A binder must replace the water on its target with something better suited to each part of the surface. The site considered here, on a UPF0033 domain-containing protein from Actinomycetota, posed that problem in mixed form: its helices and an adjoining loop presented nonpolar side chains, which favor burial, alongside charged ones, which are costly to bury without a partner.

The target sequence, possibly one domain of a larger protein, was: MTYQIDVTIDAKGQKCPMPVLLASRAARKLASGQILLVEATDGGSRTDIPSWAKDTGNELLERTSENGVYRYIIRKK

The binder was a nanobody (VHH) with the starting sequence: EVQLVESGGGLVQPGGSLRLSCAASGFSIGYNHMSWVRQAPGKGLEWIGRIAFYGFIHYNPSLKSLVTISRDNSKNTLYLQMNSLRAEDTATYYCAKSAHFAGSSLGLDGLAYWGQGTTVTVSS

Structure prediction before any mutation:
């Protein structure tokens, strides 16, 4: 399934908590239904991004890992 | 240096209300998860709730109707509003900070920095 990404956040090379902080900040500017892509390399993002999405009601559509890059696709509630 | 100082405790009658404050220094509460915890005399620690840096609040289900957590990031201060207080709410109340940003931890796990506490007594 392919998503149309509205905003991409490049958090590669940034350490905890920067990936989730950037994701949270970006999501606050999105309208309901818009799609956010977050790319991160810090392992803490694997816990932080899903927990944040669950708490805020945003939908984690995909979570993938390839060559040390974690990709999170989130739909703004 | 991380410091947490609770205040606002005291004697209150049953059915009364009280607002506790937690003044933080050495870090920004707006970028950290913060918790309230209490300990009744002779009892163990009871987690009250946590406010995430992004504003979401988790409460202990057994206390959810009694308490409201809030904060003022510009004053670096965490608050606990308590209403309809009962004798069993008599306790020392602590604010606490996680050792590091851990988004999935709830309850007492991972709380590394604690204030000295403020005592609330609910009595006629």
């Amino acid at each position: 399934m392919t998503y149309q990404i509205d905003v991409t956040i490049d958090a590669k090379g940034q350490k905890c908590p920067m990936p989730v902080l950037l994701a949270s900040r970006a999501a606050r500017k999105l309208a309901s239904g818009q799609i956010l892509l977050v790319e991160a390399t810090d392992g803490g993002s694997r816990t932080d991004i899903p927990s944040w999405a669950k708490d805020t009601g945003n939908e984690l559509l995909e979570r993938t890992s390839e060559n040390g890059v974690y990709r999170y696709i989130i739909r703004k509630k | 240096e991380v410091q947490l100082v609770e205040s606002g405790g005291g004697l209150v009658q049953p059915g009364g209300s009280l607002r506790l404050s937690c003044a933080a220094s050495g870090f920004s509460i707006g970028y950290n998860h913060m918790s309230w915890v209490r300990q009744a005399p002779g009892k163990g620690l009871e987690w009250i709730g946590r406010i995430a840096f992004y504003g979401f609040i988790h409460y202990n289900p057994s206390l959810k109707s009694l308490v409201t957590i809030s904060r003022d990031n510009s004053k670096n201060t965490l608050y606990l509003q308590m209403n309809s207080l009962r004798a069993e709410d008599t306790a020392t109340y602590y604010c606490a900070k996680s050792a590091h940003f851990a988004g999935s931890s709830l309850g007492l796990d991972g709380l590394a920095y604690w204030g000295q506490g403020t005592t609330v007594t609910v009595s006629s």

All structures and binding outcomes described here came from computation, and none from experiment. Residues are numbered sequentially along each chain, without an antibody numbering scheme, and CDR1 to CDR3 are the nanobody's variable loops. Each round made a mutation in the running best, initially the starting design, which could not be placed reliably on the target.

The first round tried Ser104Pro in CDR3, and predicted binding held steady. The proline lay against target Thr47 and Ser51, whereas the serine could not be assigned any partners. Proline restricts a loop's backbone and offers a small nonpolar surface, but no net advantage was apparent, and the starting design remained the running best.

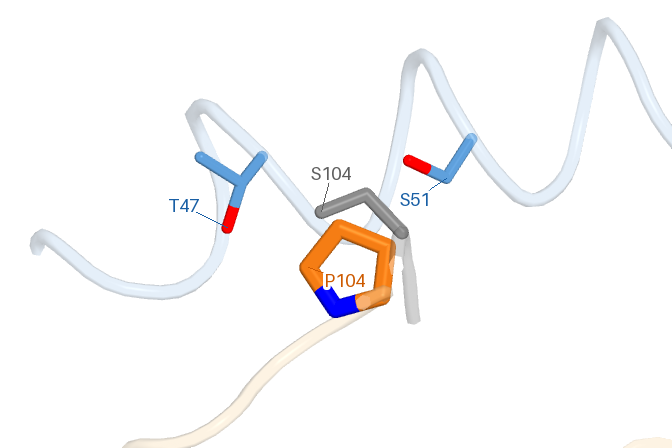
Ser104Pro is shown with target Thr47 and Ser51, with the old side chain in gray, the new one in orange and target residues in blue. The close-ups each come from a single predicted structure, whose polar contacts are dashed; a bond that most other predictions lack is treated as absent in the text.

The Phe56Arg variant, altered in CDR2, was predicted to bind worse. A flat aromatic ring had given way to a flexible, positively charged side chain. Neither design had a dependable orientation on the target, so contacts could not explain the difference. Phe56 was kept.

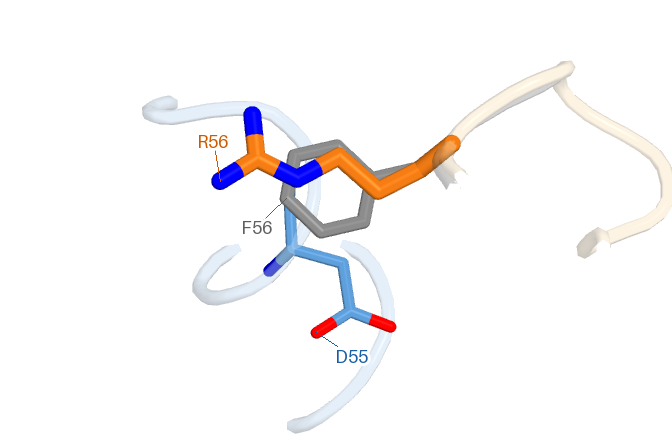
Phe56Arg is shown with target Asp55.

The Phe53Ile mutant, also in CDR2, looked like an improvement in the model. The binder now took up a defined position, with Ile53 resting on target Pro17 and Leu21. These residues offer a nonpolar surface where loop meets helix, and a smaller, branched side chain probably fitted it more easily than a phenyl ring. Phe53Ile was carried forward.

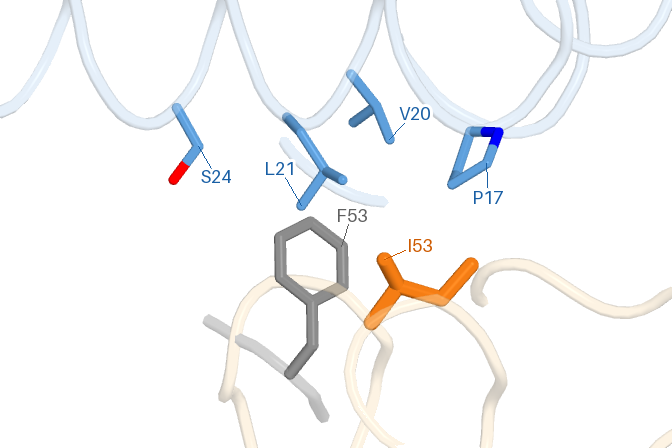
Phe53Ile is shown with target Pro17, Val20, Leu21 and Ser24.

The next round tried Tyr54Arg in CDR2, and predicted binding dropped sharply. Tyr54 had lain against target Val20, Trp52 and Asp55 and formed a hydrogen bond to the aspartate. With arginine, the binder's placement became uncertain. Although arginine can pair with a carboxylate, it apparently could not replace the tyrosine's combination of packing and polar contact, and it was discarded.

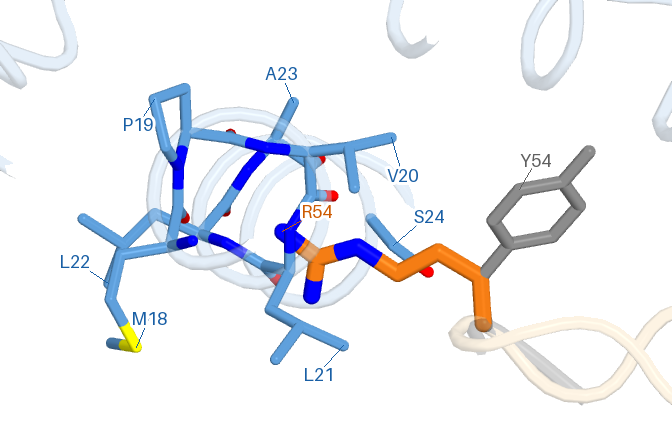
Tyr54Arg, laid onto the earlier design's pose, is shown with target residues Met18 through Ser24.

The Phe56Lys variant was computed to bind worse than the running best. Phe56 had rested against target Asp55, which might suggest room for a salt bridge, yet the lysine variant had no well-defined binding arrangement. A nearby opposite charge seemed insufficient compensation for losing the ring, and Phe56 stayed.

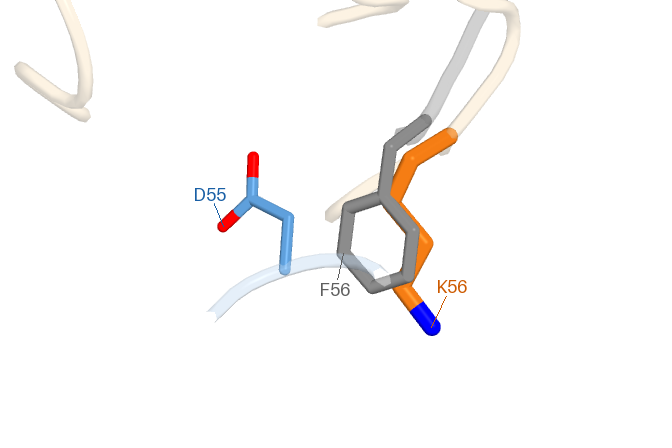
Phe56Lys is shown with target Asp55.

In the model, the Tyr54Lys mutant looked like a large step backward. The tyrosine's contacts with target Val20, Trp52 and Asp55 gave way to a complex too uncertain to interpret. Lysine can donate hydrogen bonds, but its narrow, mobile chain was probably a poor substitute for a broad, rigid ring. It was not retained.

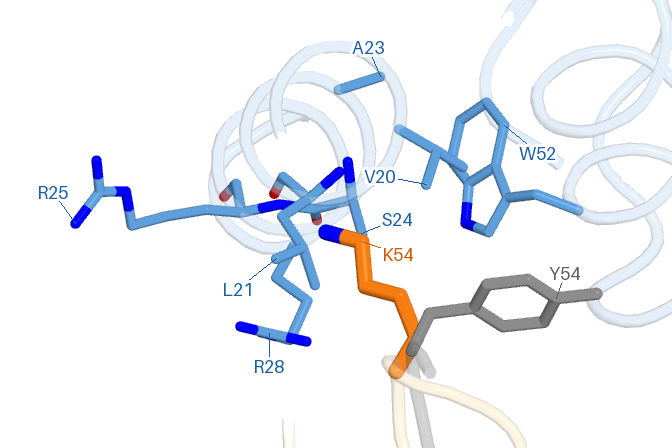
Tyr54Lys, laid onto the earlier design's pose, is shown with target residues including Val20, Ser24, Arg28 and Trp52.

With Ala102Ser in CDR3, modelled binding held level. Alanine had made no consistent contact with the target, and serine only grazed target Asp48. So marginal an encounter presumably gave the new hydroxyl little that water could not supply. The running best was unchanged.

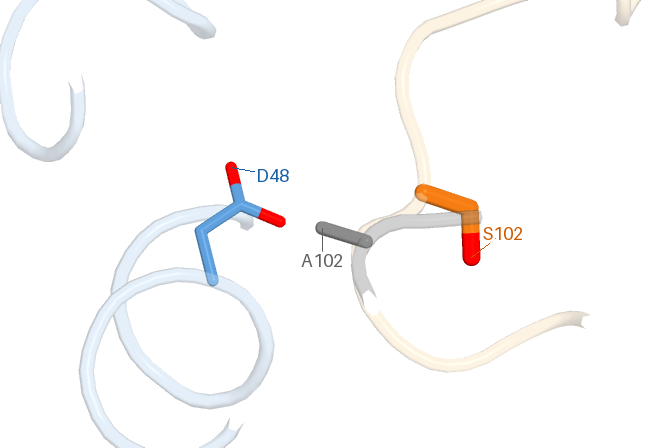
Ala102Ser is shown with target Asp48.

The Tyr31Asp variant, altered in CDR1, was predicted to bind less well. Tyr31 had shared target Pro17 and Leu21 with binder Ile53, and with aspartate the nanobody could no longer be positioned with confidence. A short, strongly hydrated side chain was probably ill suited to covering this nonpolar patch. Tyr31 was kept.

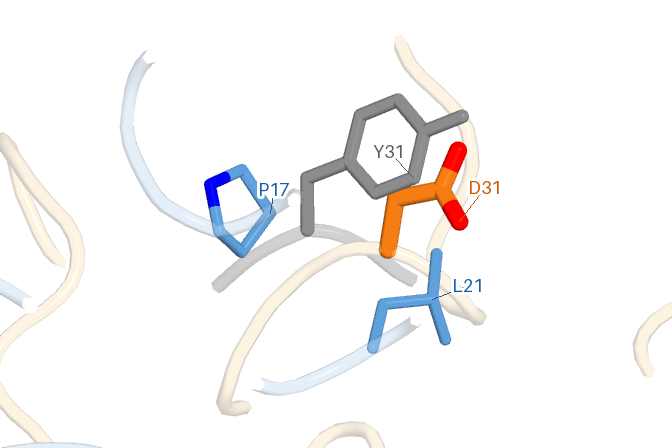
Tyr31Asp is shown with target Pro17 and Leu21.

The Phe56Met mutant looked like a setback in the calculations and was set aside. The ring's contact with target Asp55 was gone, and no reliable arrangement emerged. Because methionine is uncharged, the earlier losses at this position were hard to blame on positive charge alone. All the replacements had exchanged a rigid ring for a flexible chain, which suggested that shape mattered.

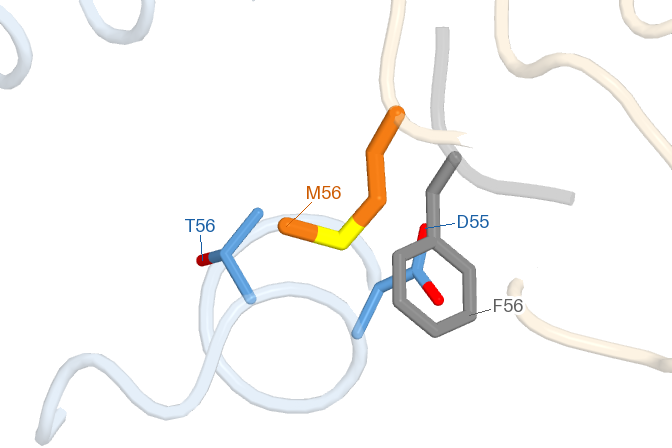
Phe56Met is shown with target Asp55 and Thr56.

When Tyr54Leu was tried, predicted binding fell steeply. Leucine might have suited target Val20 and Trp52, but it lacked the tyrosine's reach and its hydroxyl for target Asp55, and the binder's position was again unresolved. Nonpolar character alone appeared insufficient, although the contributions of ring and hydroxyl were not separated. Tyr54 remained.

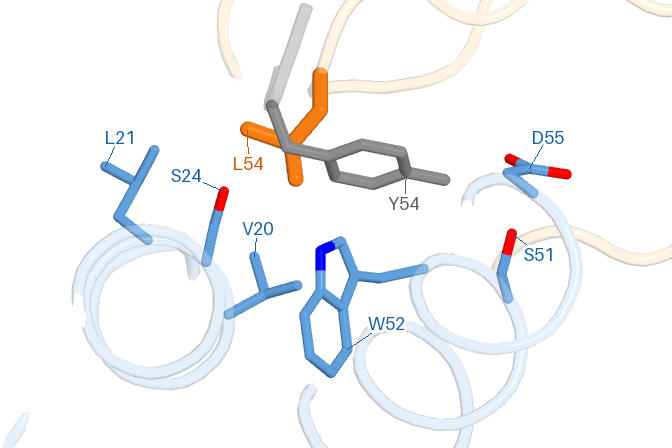
Tyr54Leu is shown with target Val20, Leu21, Ser24, Ser51, Trp52 and Asp55.

The Ile53Val variant was predicted to bind far better and became the running best. Valine touched the same target residues as isoleucine, Pro17 and Leu21, so the contacts did not account for the size of the gain. The progression from phenylalanine through isoleucine to valine suggested a confined space, where less bulk let the surrounding residues settle more comfortably.

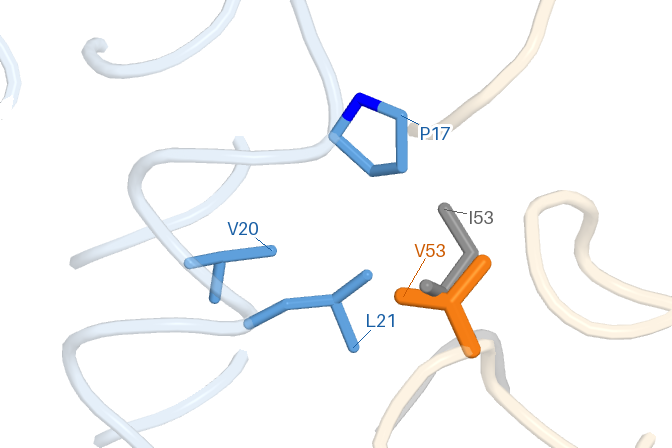
Ile53Val is shown with target Pro17, Val20 and Leu21.

The Tyr31Ile mutant looked like a step backward in the model. Tyrosine had spanned target Pro17 and Leu21, whereas isoleucine reached only Pro17. Binder Phe101 gained a contact with that proline, but this did not make up the deficit. Position 31 seemed to need more reach than a branched aliphatic group offered, and the tyrosine stayed.

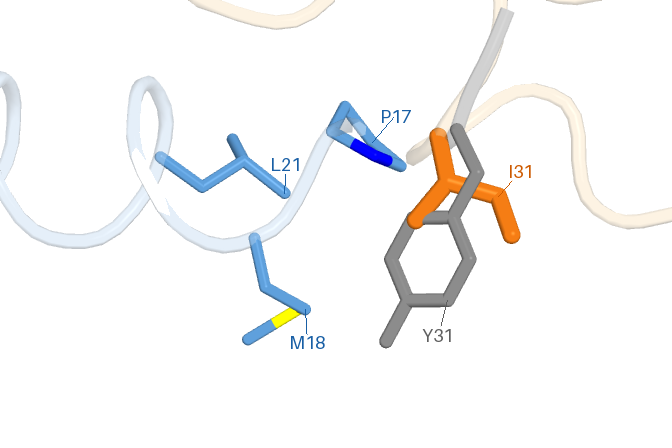
Tyr31Ile is shown with target Pro17, Met18 and Leu21.

Another round tried His58Lys in CDR2, and computed binding dropped. Histidine had both leaned on target Asp55 and formed a hydrogen bond to it, while lysine found no lasting partner. The imidazole ring probably held its donor in place, whereas a mobile ammonium group could remain in solvent. His58 was retained.

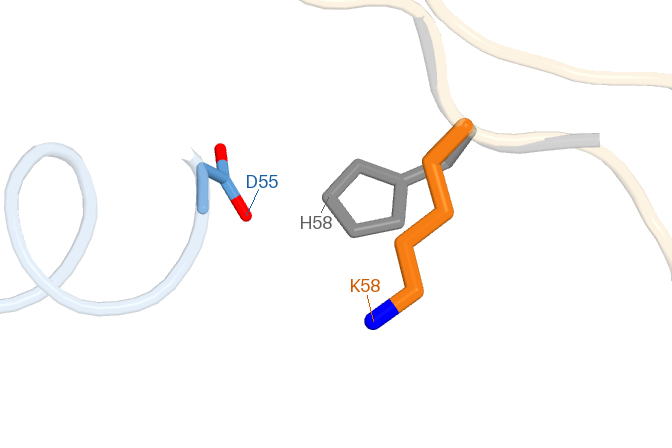
His58Lys is shown with target Asp55.

The Ala102Tyr variant was expected to bind about as well as the running best. Where alanine had lacked a regular partner, tyrosine reached target Gly44, and binder Phe101 also came against target Pro17. The added contact brought no clear benefit, perhaps because ordering a large side chain has its own cost. The mutation was not carried forward.

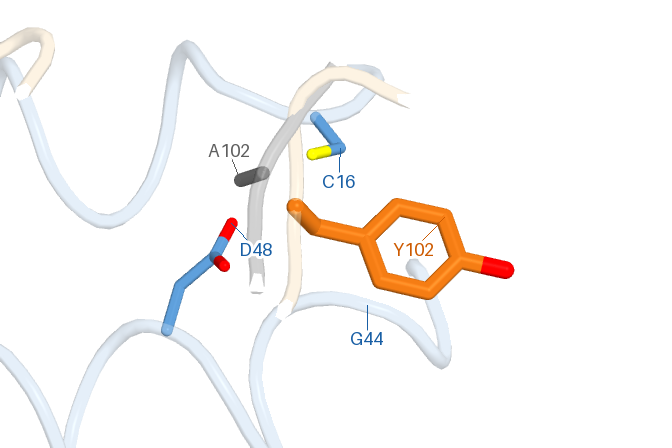
Ala102Tyr is shown with target Cys16, Gly44 and Asp48.

The Phe56Lys mutant, now made in the design carrying Val53, looked like a major setback in the predictions and was rejected. This time the lysine could be located, lying against target Asp55 as phenylalanine had, but no salt bridge appeared. The unchanged partner did little to explain so large a loss, though the result again suggested a preference for the ring.

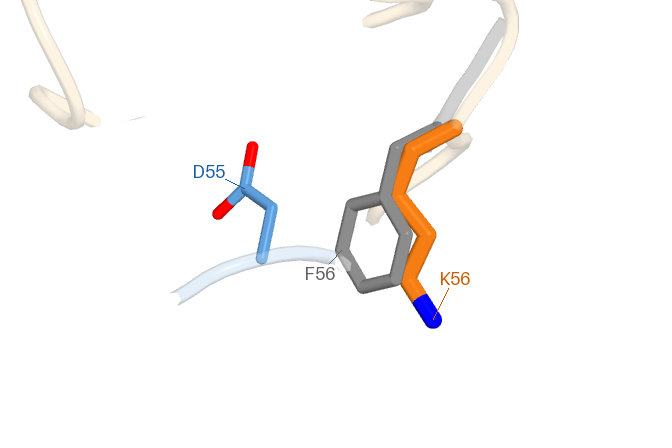
Phe56Lys is shown beside target Asp55.

With Arg50Tyr in CDR2, modelled binding declined. Arginine had formed a salt bridge with target Asp55, while tyrosine made no persistent contact, and binder His58 also stopped packing against that aspartate. Binder Tyr54 gained a hydrogen bond to the backbone of target Trp52, and binder Phe101 reached target Asp48. These additions apparently could not repay the losses around Asp55, and Arg50 stayed.

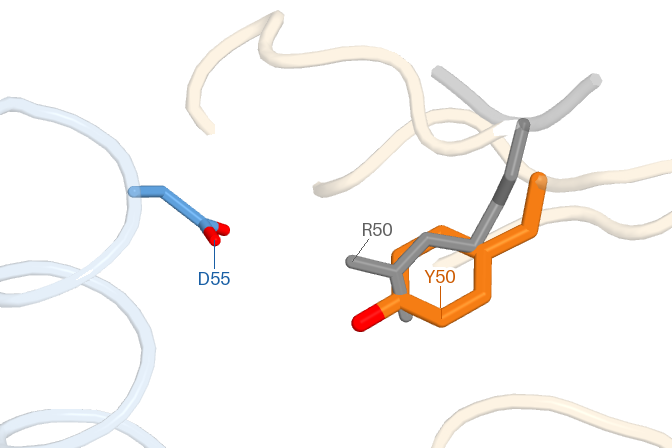
Arg50Tyr is shown with target Asp55.

The Tyr31Phe variant was predicted to bind about equally well. Phenylalanine covered target Pro17 and Leu21 just as tyrosine had. Set beside the losses with aspartate and isoleucine, this implied that the aromatic ring did the useful work and the hydroxyl was dispensable. The running best kept Tyr31.

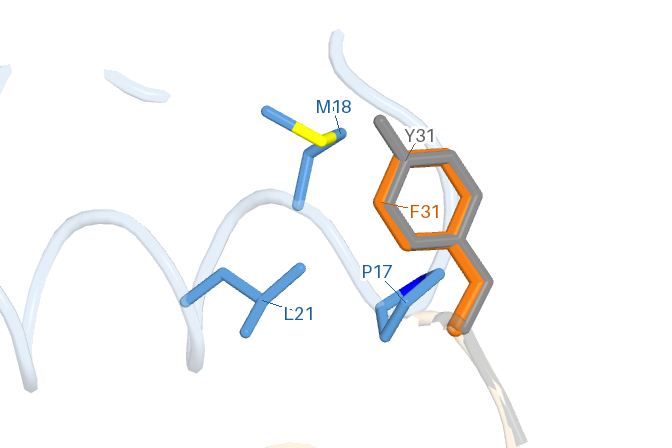
Tyr31Phe is shown with target Pro17, Met18 and Leu21.

The Phe101Val mutant, in CDR3, looked like an improvement in the model and was adopted. Phenylalanine had rested on target Cys16, whereas the smaller valine met both Cys16 and Pro17. Binder Ala102 now touched target Gly44, and the backbone of binder Gly103 formed a hydrogen bond to target Thr47. Removing bulk had probably allowed this stretch of the loop to sit closer.

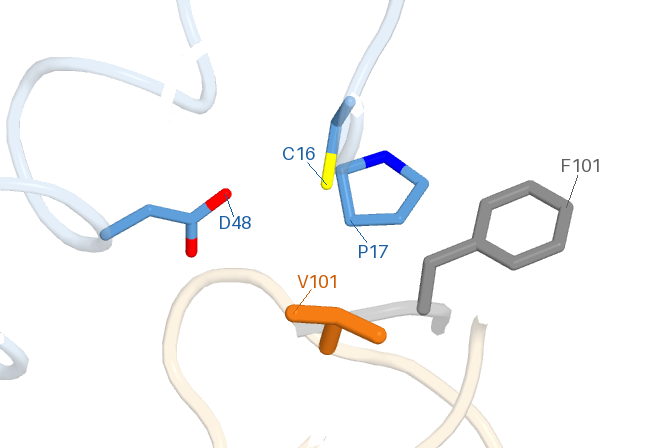
Phe101Val is shown with target Cys16, Pro17 and Asp48.

The best design overall differed from the start by Phe53Val + Phe101Val. It was predicted to bind far better than the starting design, and its interface was modelled with confidence.

Its sequence was: EVQLVESGGGLVQPGGSLRLSCAASGFSIGYNHMSWVRQAPGKGLEWIGRIAVYGFIHYNPSLKSLVTISRDNSKNTLYLQMNSLRAEDTATYYCAKSAHVAGSSLGLDGLAYWGQGTTVTVSS

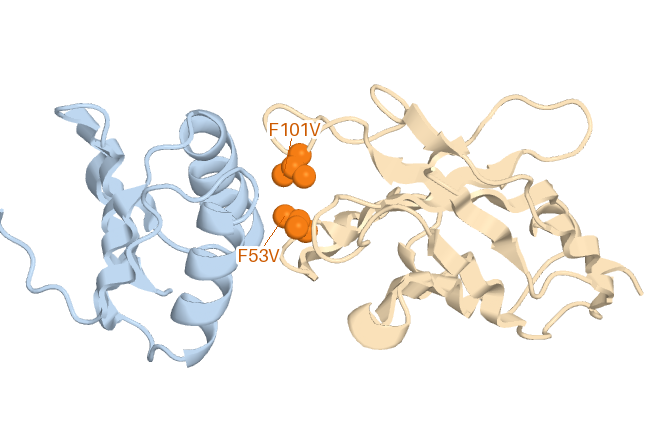
The whole final complex is shown with the target in pale blue, the binder in pale orange and the side chains that differ from the start as orange spheres.

Taken together, the predictions favored close nonpolar packing over target Cys16, Pro17 and Leu21. Compact valines served best among the residues tried at binder positions 53 and 101, while position 31 called for an aromatic ring, either tyrosine or phenylalanine. In the final model, Tyr31 met the target through Leu21. The mutations tried at binder positions 102 and 104 made little difference, even when they touched the target.

Around target Asp55, the predictions favored rings and well-placed polar groups: Phe56 for packing, His58 for packing and a hydrogen bond, and above all Tyr54. In the final complex, that binder tyrosine lay against target Val20, Trp52 and Asp55, formed a hydrogen bond to the aspartate and made another through its backbone to target Arg28. Binder Arg50 was also preferred over tyrosine, although its earlier salt bridge was not among the final contacts. The changes to avoid, by these predictions, were extra bulk at binder positions 53 and 101, loss of the rings at 31, 54, 56 and 58, and in particular the exchange of a fitted ring for a flexible positive side chain merely because an acidic residue lay nearby.